User: My target is an SRPBCC family protein from Nocardia, possibly just one domain of it, and I have a 64-residue minibinder for it.

Target: MVEPIRRTLTISAPPAQVLSVVTDFENYPKWQKEVESAEVLDRDEQGRPLRAKMTAVAMGMKTSYEIAVTYSDGGVEWHLVEADSMTQNDTKYAARENGAGGTDLDCEMLLGLKFNLPEFMMKQIIAKGVNDNLKAIKKVAEAG

Starting binder: SPFSPLSKKEKRDFADYLIRFLASEADDDVEFTADEDDGVPANGAITPRTKRAILAVIEELRRD

A model of the two together, with the target as the first chain:
């Protein structure tokens, strides 16, 4: 893809709690149905994941990849270290206070694959995936 | 073929996914927002153009 997909969802949980759900990769298989397994390979001094290896079924196809994670004030982003099917996965989440004790969670995702689709079709598929991810994060964060 | 990197199994699995994607419903139960008009409804509703393209891709994947 040439441009990222950007979506925002309001979540009734504090920003720190929302971001903790986003970065809890080891538990993704419990609530993110496309993720089969996740292993945190490295953590910072605060215990936050810096590297993770994932296996997933994406677009019906099994895939394995590793990400490097970086943190900012109110945000997290990651990029591919290695992948068998993706050429790019640049994902960014920003958790903004909404003034009611909740969060507006922004997601930005730029995805590249080893095969080509028309750009408009790719955008449609990725936008559905981003929406599904945001809904799942909302459900987990609000439950807990 | 734009799908030559995919194995025969991967082509079948991707086609099956695309069929399920076509049957998926828009996310009307939650209000999403998008910063820019990227040509995709914020709720993920499938445009007629994308529906036609997906059908063509399914046919291509199954031809092999």

Where does it sit?

Reply: On the target's helical stretch from F120 to K138, the strand from I5 to L9, and patches around M59 and F115. The binder's two helices cover mostly hydrophobic residues, while its long connecting loop runs past the strand and several lysines. All structures and binding effects here are computed, and none has been tested experimentally.

User: What happens with V to L at position 30 and F to Q at position 32?

Reply: Predicted stability is about unchanged. Both original side chains rest on target L9 and K135, and neither replacement keeps a steady contact. The contacts don't explain why this is tolerated.

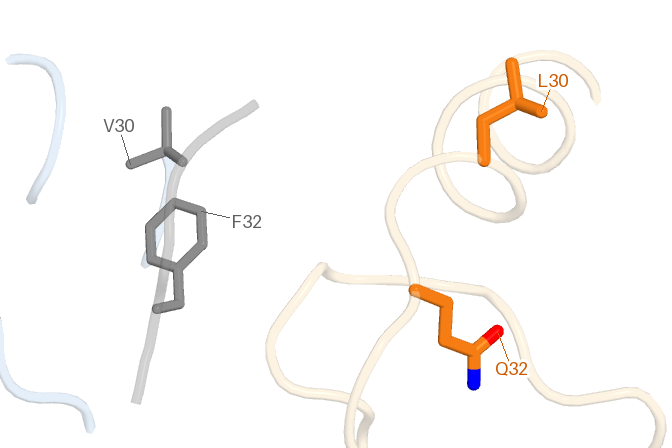
The swaps V to L at position 30 and F to Q at position 32, with old side chains gray, overlaid on the new pose, new ones orange, and no target residue (otherwise blue) near enough to draw. These views use one predicted model apiece and draw its polar contacts as dashes; the description keeps to bonds found in a majority of the models.

User: E to K at position 10, D to K at position 27 and N to V at position 43?

Reply: This mutant is predicted to destabilize the complex. Binder E10 loses its salt bridge to target K114, and D27 its bridges to K128 and K135. Lysines probably suit these positive surroundings poorly.

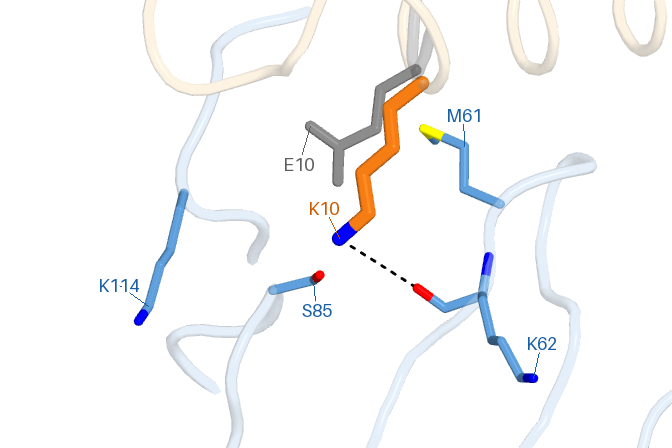
E to K at position 10, with target M61, K62 and K114.

User: L to I at position 18 and D to A at position 27?

Reply: A less stable complex is predicted. Binder I18 keeps target M121 and adds I125, but alanine cannot form D27's salt bridges, the likelier cost.

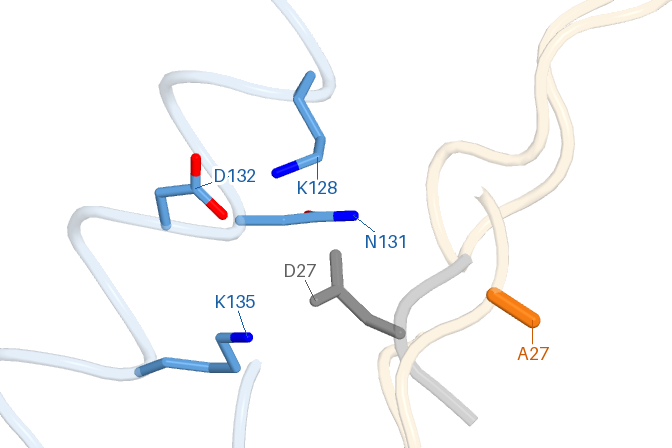
D to A at position 27, with target K128, D132 and K135.

User: L to N at position 6 and A to V at position 53?

Reply: The pair is expected to destabilize the complex. Binder V53 still meets target F120, whereas polar N6 gives up leucine's hold on target M61 and F115, suggesting that patch prefers a hydrophobic partner.

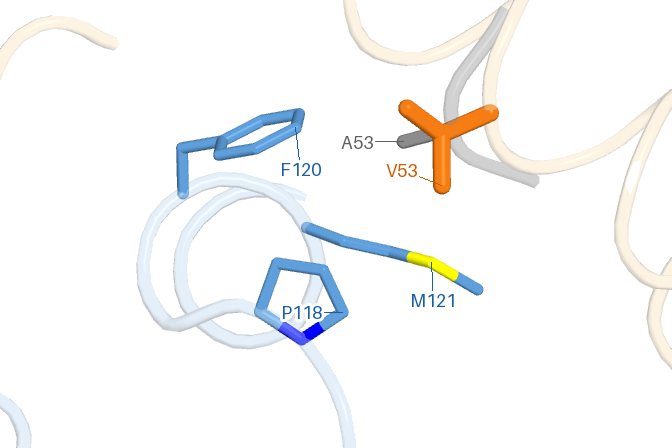
A to V at position 53, with target P118, F120 and M121.

User: P to L at position 2, F to Y at position 3 and D to L at position 29?

Reply: Predicted stability falls. Binder position 2 stays peripheral, Y3 keeps target L117 but loses F115, and L29 lies against target K135 without the salt bridge. Either loss could matter.

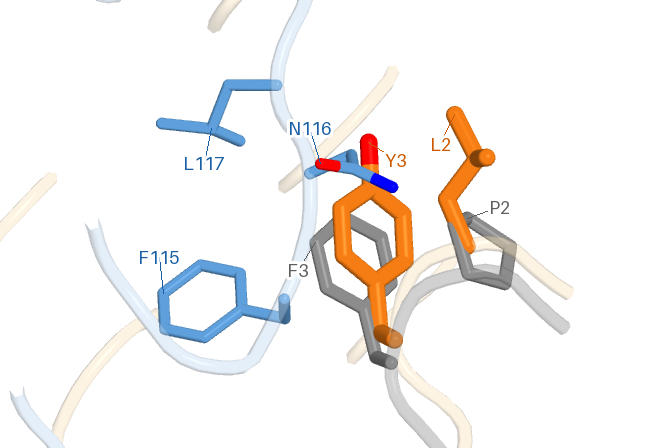
P to L at position 2 and F to Y at position 3, with target F115, N116 and L117.

User: L to F at position 6 and G to D at position 44?

Reply: Little change in stability is predicted. Binder F6 preserves the hydrophobic contact with target M61 and F115. D44 gains a hydrogen bond to target N131, perhaps offset by repulsion from target D132.

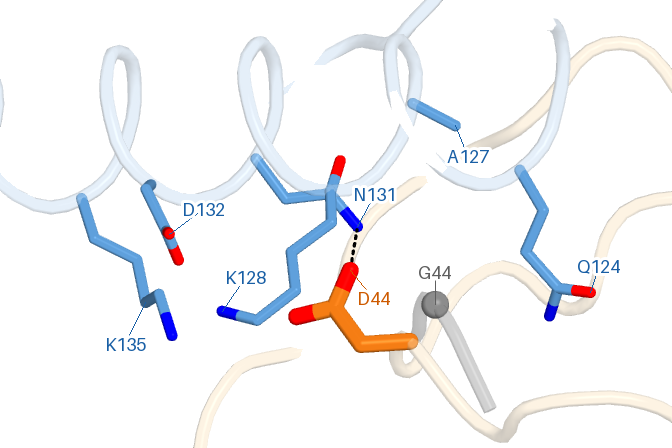
G to D at position 44, with target K128, N131 and D132.

User: E to P at position 10 and D to E at position 35?

Reply: Together they are predicted to destabilize the complex. Binder E35 gains a salt bridge to target R6, but P10 loses the one to target K114. Proline may also disturb the first helix.

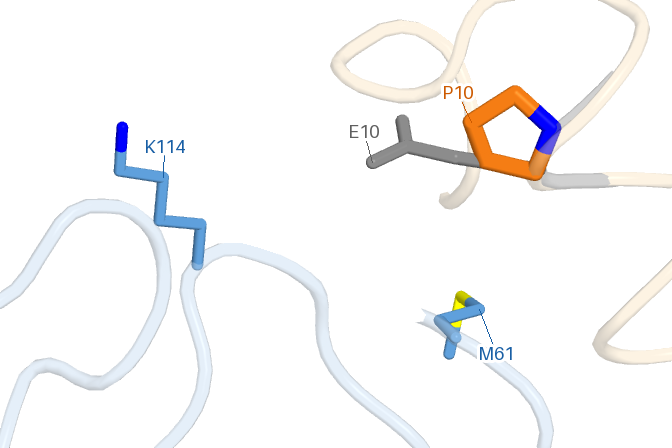
E to P at position 10, with target M61 and K114.

User: Y to I at position 17 and A to I at position 34?

Reply: This mutant is predicted to destabilize the complex severely. Binder Y17 spans target M59, G60 and I125, while isoleucine reaches only G60. I34 keeps alanine's contact with target R7, so the missing ring is the likelier cause.

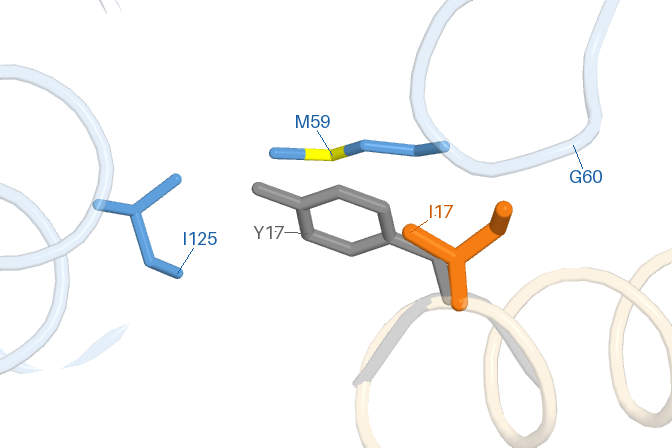
Y to I at position 17, with target M59, G60 and I125.

User: Y to F at position 17, P to D at position 41 and R to E at position 49?

Reply: The prediction is a destabilized complex. Binder F17 retains tyrosine's contacts, but E49 only grazes target F120, and binder V40 and T47 lose backbone hydrogen bonds to target R7 and Q124. Removing the proline may loosen the loop.

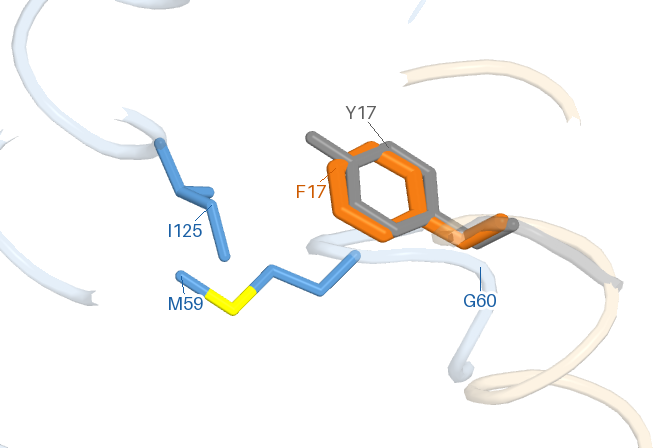
Y to F at position 17, with target M59, G60 and I125.

User: T to K at position 33 and I to A at position 54?

Reply: These swaps are predicted to stabilize the complex, and the mutant becomes the parent sequence. Binder position 33 keeps its backbone hydrogen bond with target T8. A54 largely withdraws from target M121, while binder V57 gains target L117. The second helix may settle differently, though neither swap can be credited alone.

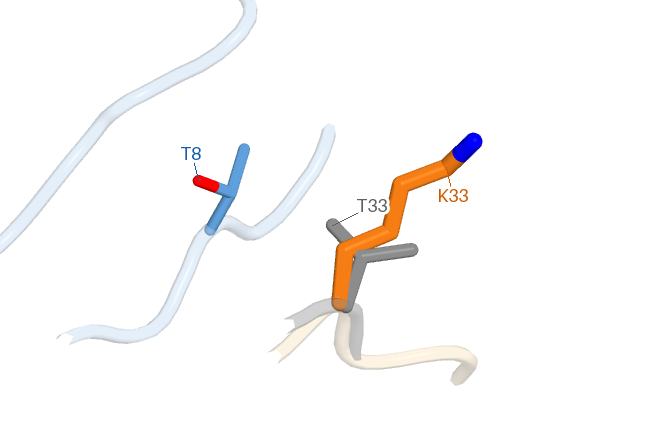
T to K at position 33, with target T8.

User: On that parent, Y to F at position 17 and D to G at position 29?

Reply: Stability is predicted to stay about level. Binder F17 holds target M59 and I125 and adds G60, while G29 drops the salt bridge to target K135, which seems dispensable here.

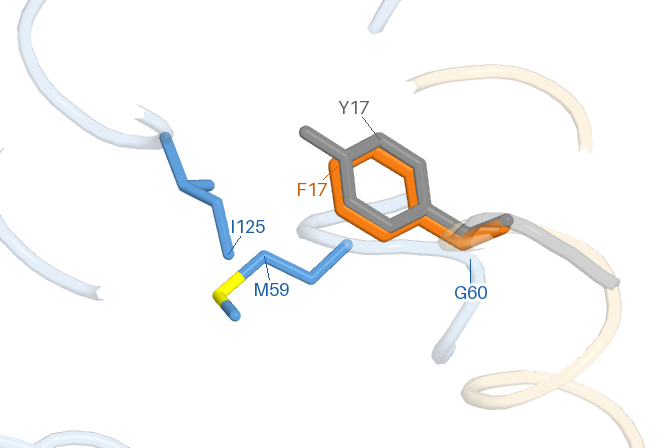
Y to F at position 17, with target M59, G60 and I125.

User: Y to F at position 17, A to P at position 26 and D to N at position 37?

Reply: This combination is predicted to stabilize the complex, so all three swaps join the parent sequence. Binder F17 keeps tyrosine's contacts, and N37 makes no steady ones. P26 only brushes target K128, but its neighbors engage that lysine: E25 by a backbone hydrogen bond, D27 by a salt bridge. Proline may hold the loop in a helpful shape.

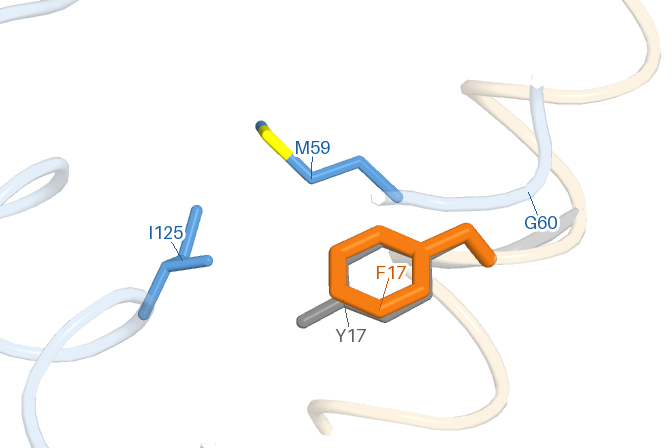
Y to F at position 17, with target M59, G60 and I125.

User: A to V at position 15 and R to E at position 49?

Reply: The predicted effect is roughly neutral. Binder position 15 stays off the target, and E49 leans on target F120 as arginine does, so charge seems unimportant there.

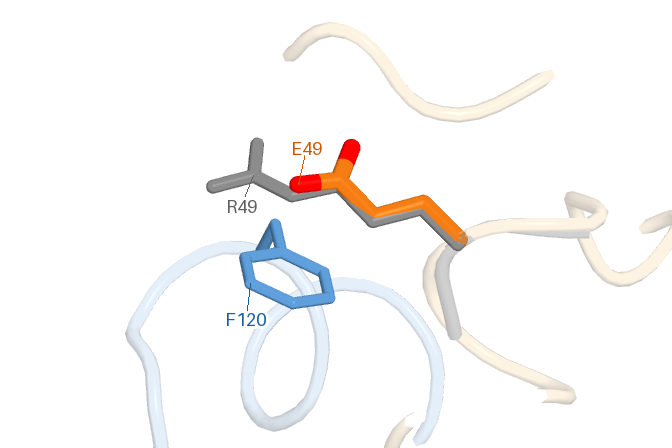
R to E at position 49, with target F120.

User: F to I at position 32 and T to S at position 47?

Reply: The complex is predicted to be about as stable. Binder I32 keeps target N131 but trades L9, L134 and K135 for R7. Serine preserves threonine's hydrogen bonds to target Q124.

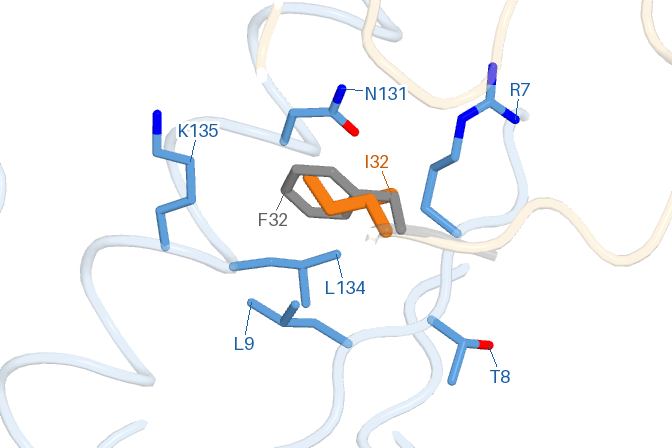
F to I at position 32, with target R7, L9, N131 and L134.

User: P to E at position 26, A to L at position 42 and T to V at position 50?

Reply: Destabilization is predicted. Without the proline, binder E25 and D27 release target K128. L42 loses a backbone hydrogen bond to target R7, and V50 lacks the hydroxyl that bonds to target Q124. Each could contribute.

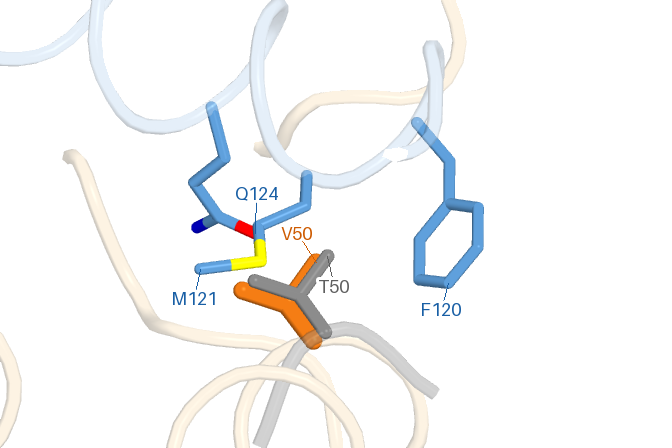
T to V at position 50, with target F120, M121 and Q124.

User: V to S at position 30 and P to A at position 41?

Reply: These are expected to destabilize the complex. Binder S30 abandons target L9, K135 and K138, while A41 keeps its backbone bond to target R7. The earlier leucine at position 30 also loses contact without a predicted cost, so polarity or loop flexibility may matter more.

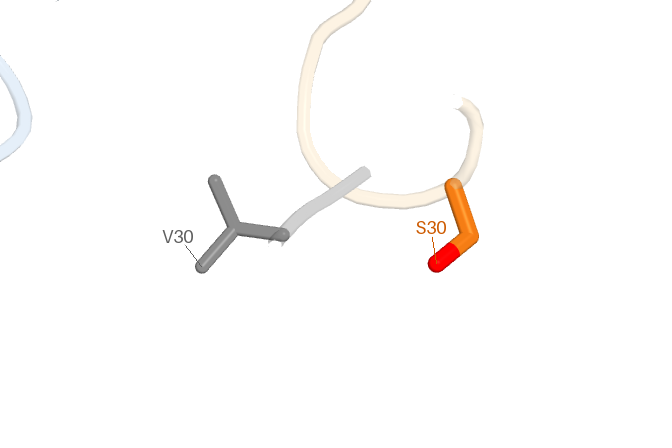
V to S at position 30, with the old binder overlaid on the new pose and no target residue near enough to draw.

User: E to N at position 10, E to D at position 25 and F to E at position 32?

Reply: The complex comes out less stable in the prediction. Binder N10 still touches target M61, but D25 and D27 let go of target K128. E32 leaves target L9 and L134, a hydrophobic spot that may tolerate charge less well than neutral glutamine.

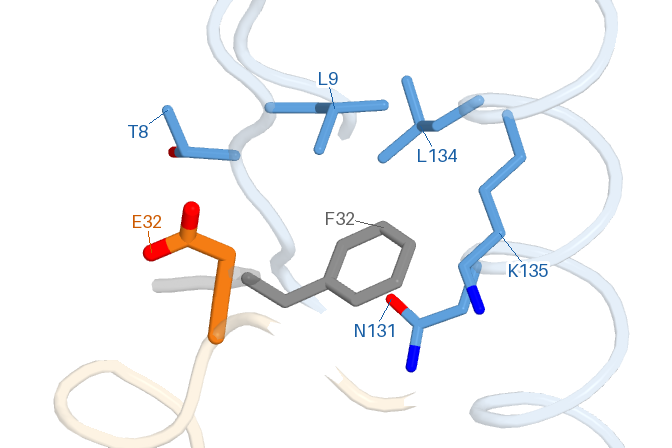
F to E at position 32, with target L9, N131, L134 and K135.

User: K to E at position 33, R to E at position 49 and V to A at position 57?

Reply: No appreciable stability change is predicted. Binder position 33 bonds to target T8 through its backbone, which probably explains why charge reversal is tolerated. E49 keeps target F120, and A57 sheds most contact with target L117 and M121 at little apparent cost.

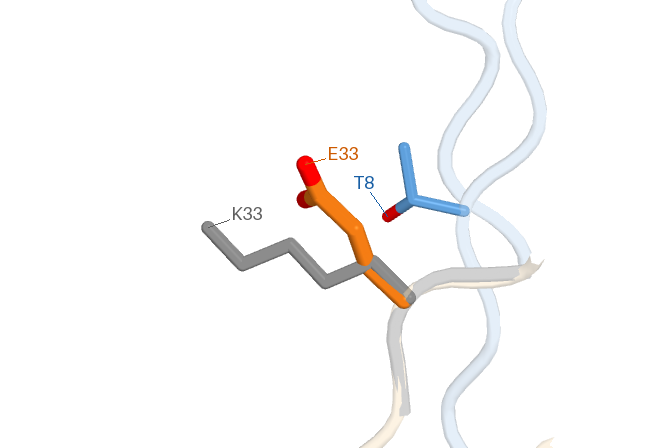
K to E at position 33, with target T8.

User: V to H at position 40, A to W at position 42 and R to Q at position 49?

Reply: This mutant is predicted to destabilize the complex. Binder H40 hydrogen-bonds to target R7 but loses valine's fit against K123, Q124 and A127. W42 loses its backbone bond to target R7, while Q49 keeps target F120. Bulk probably crowds this part of the loop.

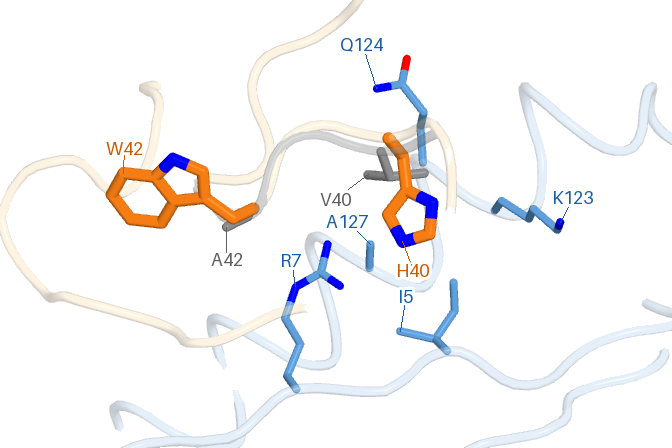
V to H at position 40 and A to W at position 42, with target R7, K123, Q124 and A127.

User: Which design is best overall?

Reply: The parent sequence carrying F17, P26, K33, N37 and A54, which is predicted to form a more stable complex than the start.

Final binder: SPFSPLSKKEKRDFADFLIRFLASEPDDDVEFKADENDGVPANGAITPRTKRAALAVIEELRRD

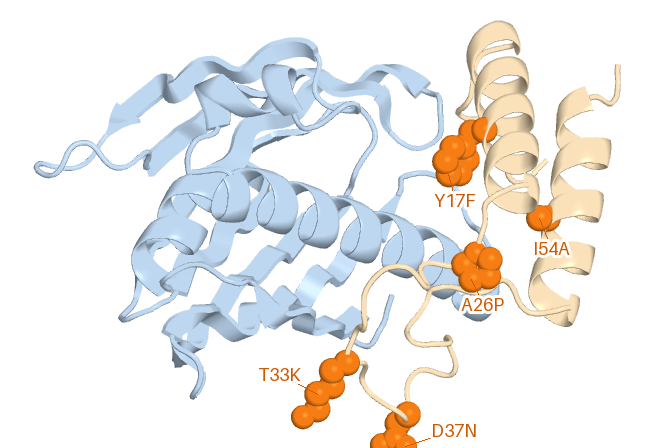
The final complex, with the target pale blue, the binder pale orange and changed side chains as orange spheres.

User: What does this target want from a binder?

Reply: Every mutant combines swaps, so single-position preferences are inferences. The predictions favor hydrophobic binder residues at positions 3, 6, 14, 18 and 21, covering target M59, M61, F115, L117, M121 and I125, and an aromatic ring at position 17.

In the loop, they favor D27 facing target K128 and K135, prolines at positions 26 and 41, compact residues at 40 and 42, and backbone bonds to target R7 and T8. Hydroxyls at binder positions 47 and 50 suit target Q124, while positions 33 and 49 appear permissive.

They disfavor losing the ring at binder position 17 or the acid at 27, replacing E10, polar residues at 6 and 30, a negative charge at 32, and bulk at 40 and 42.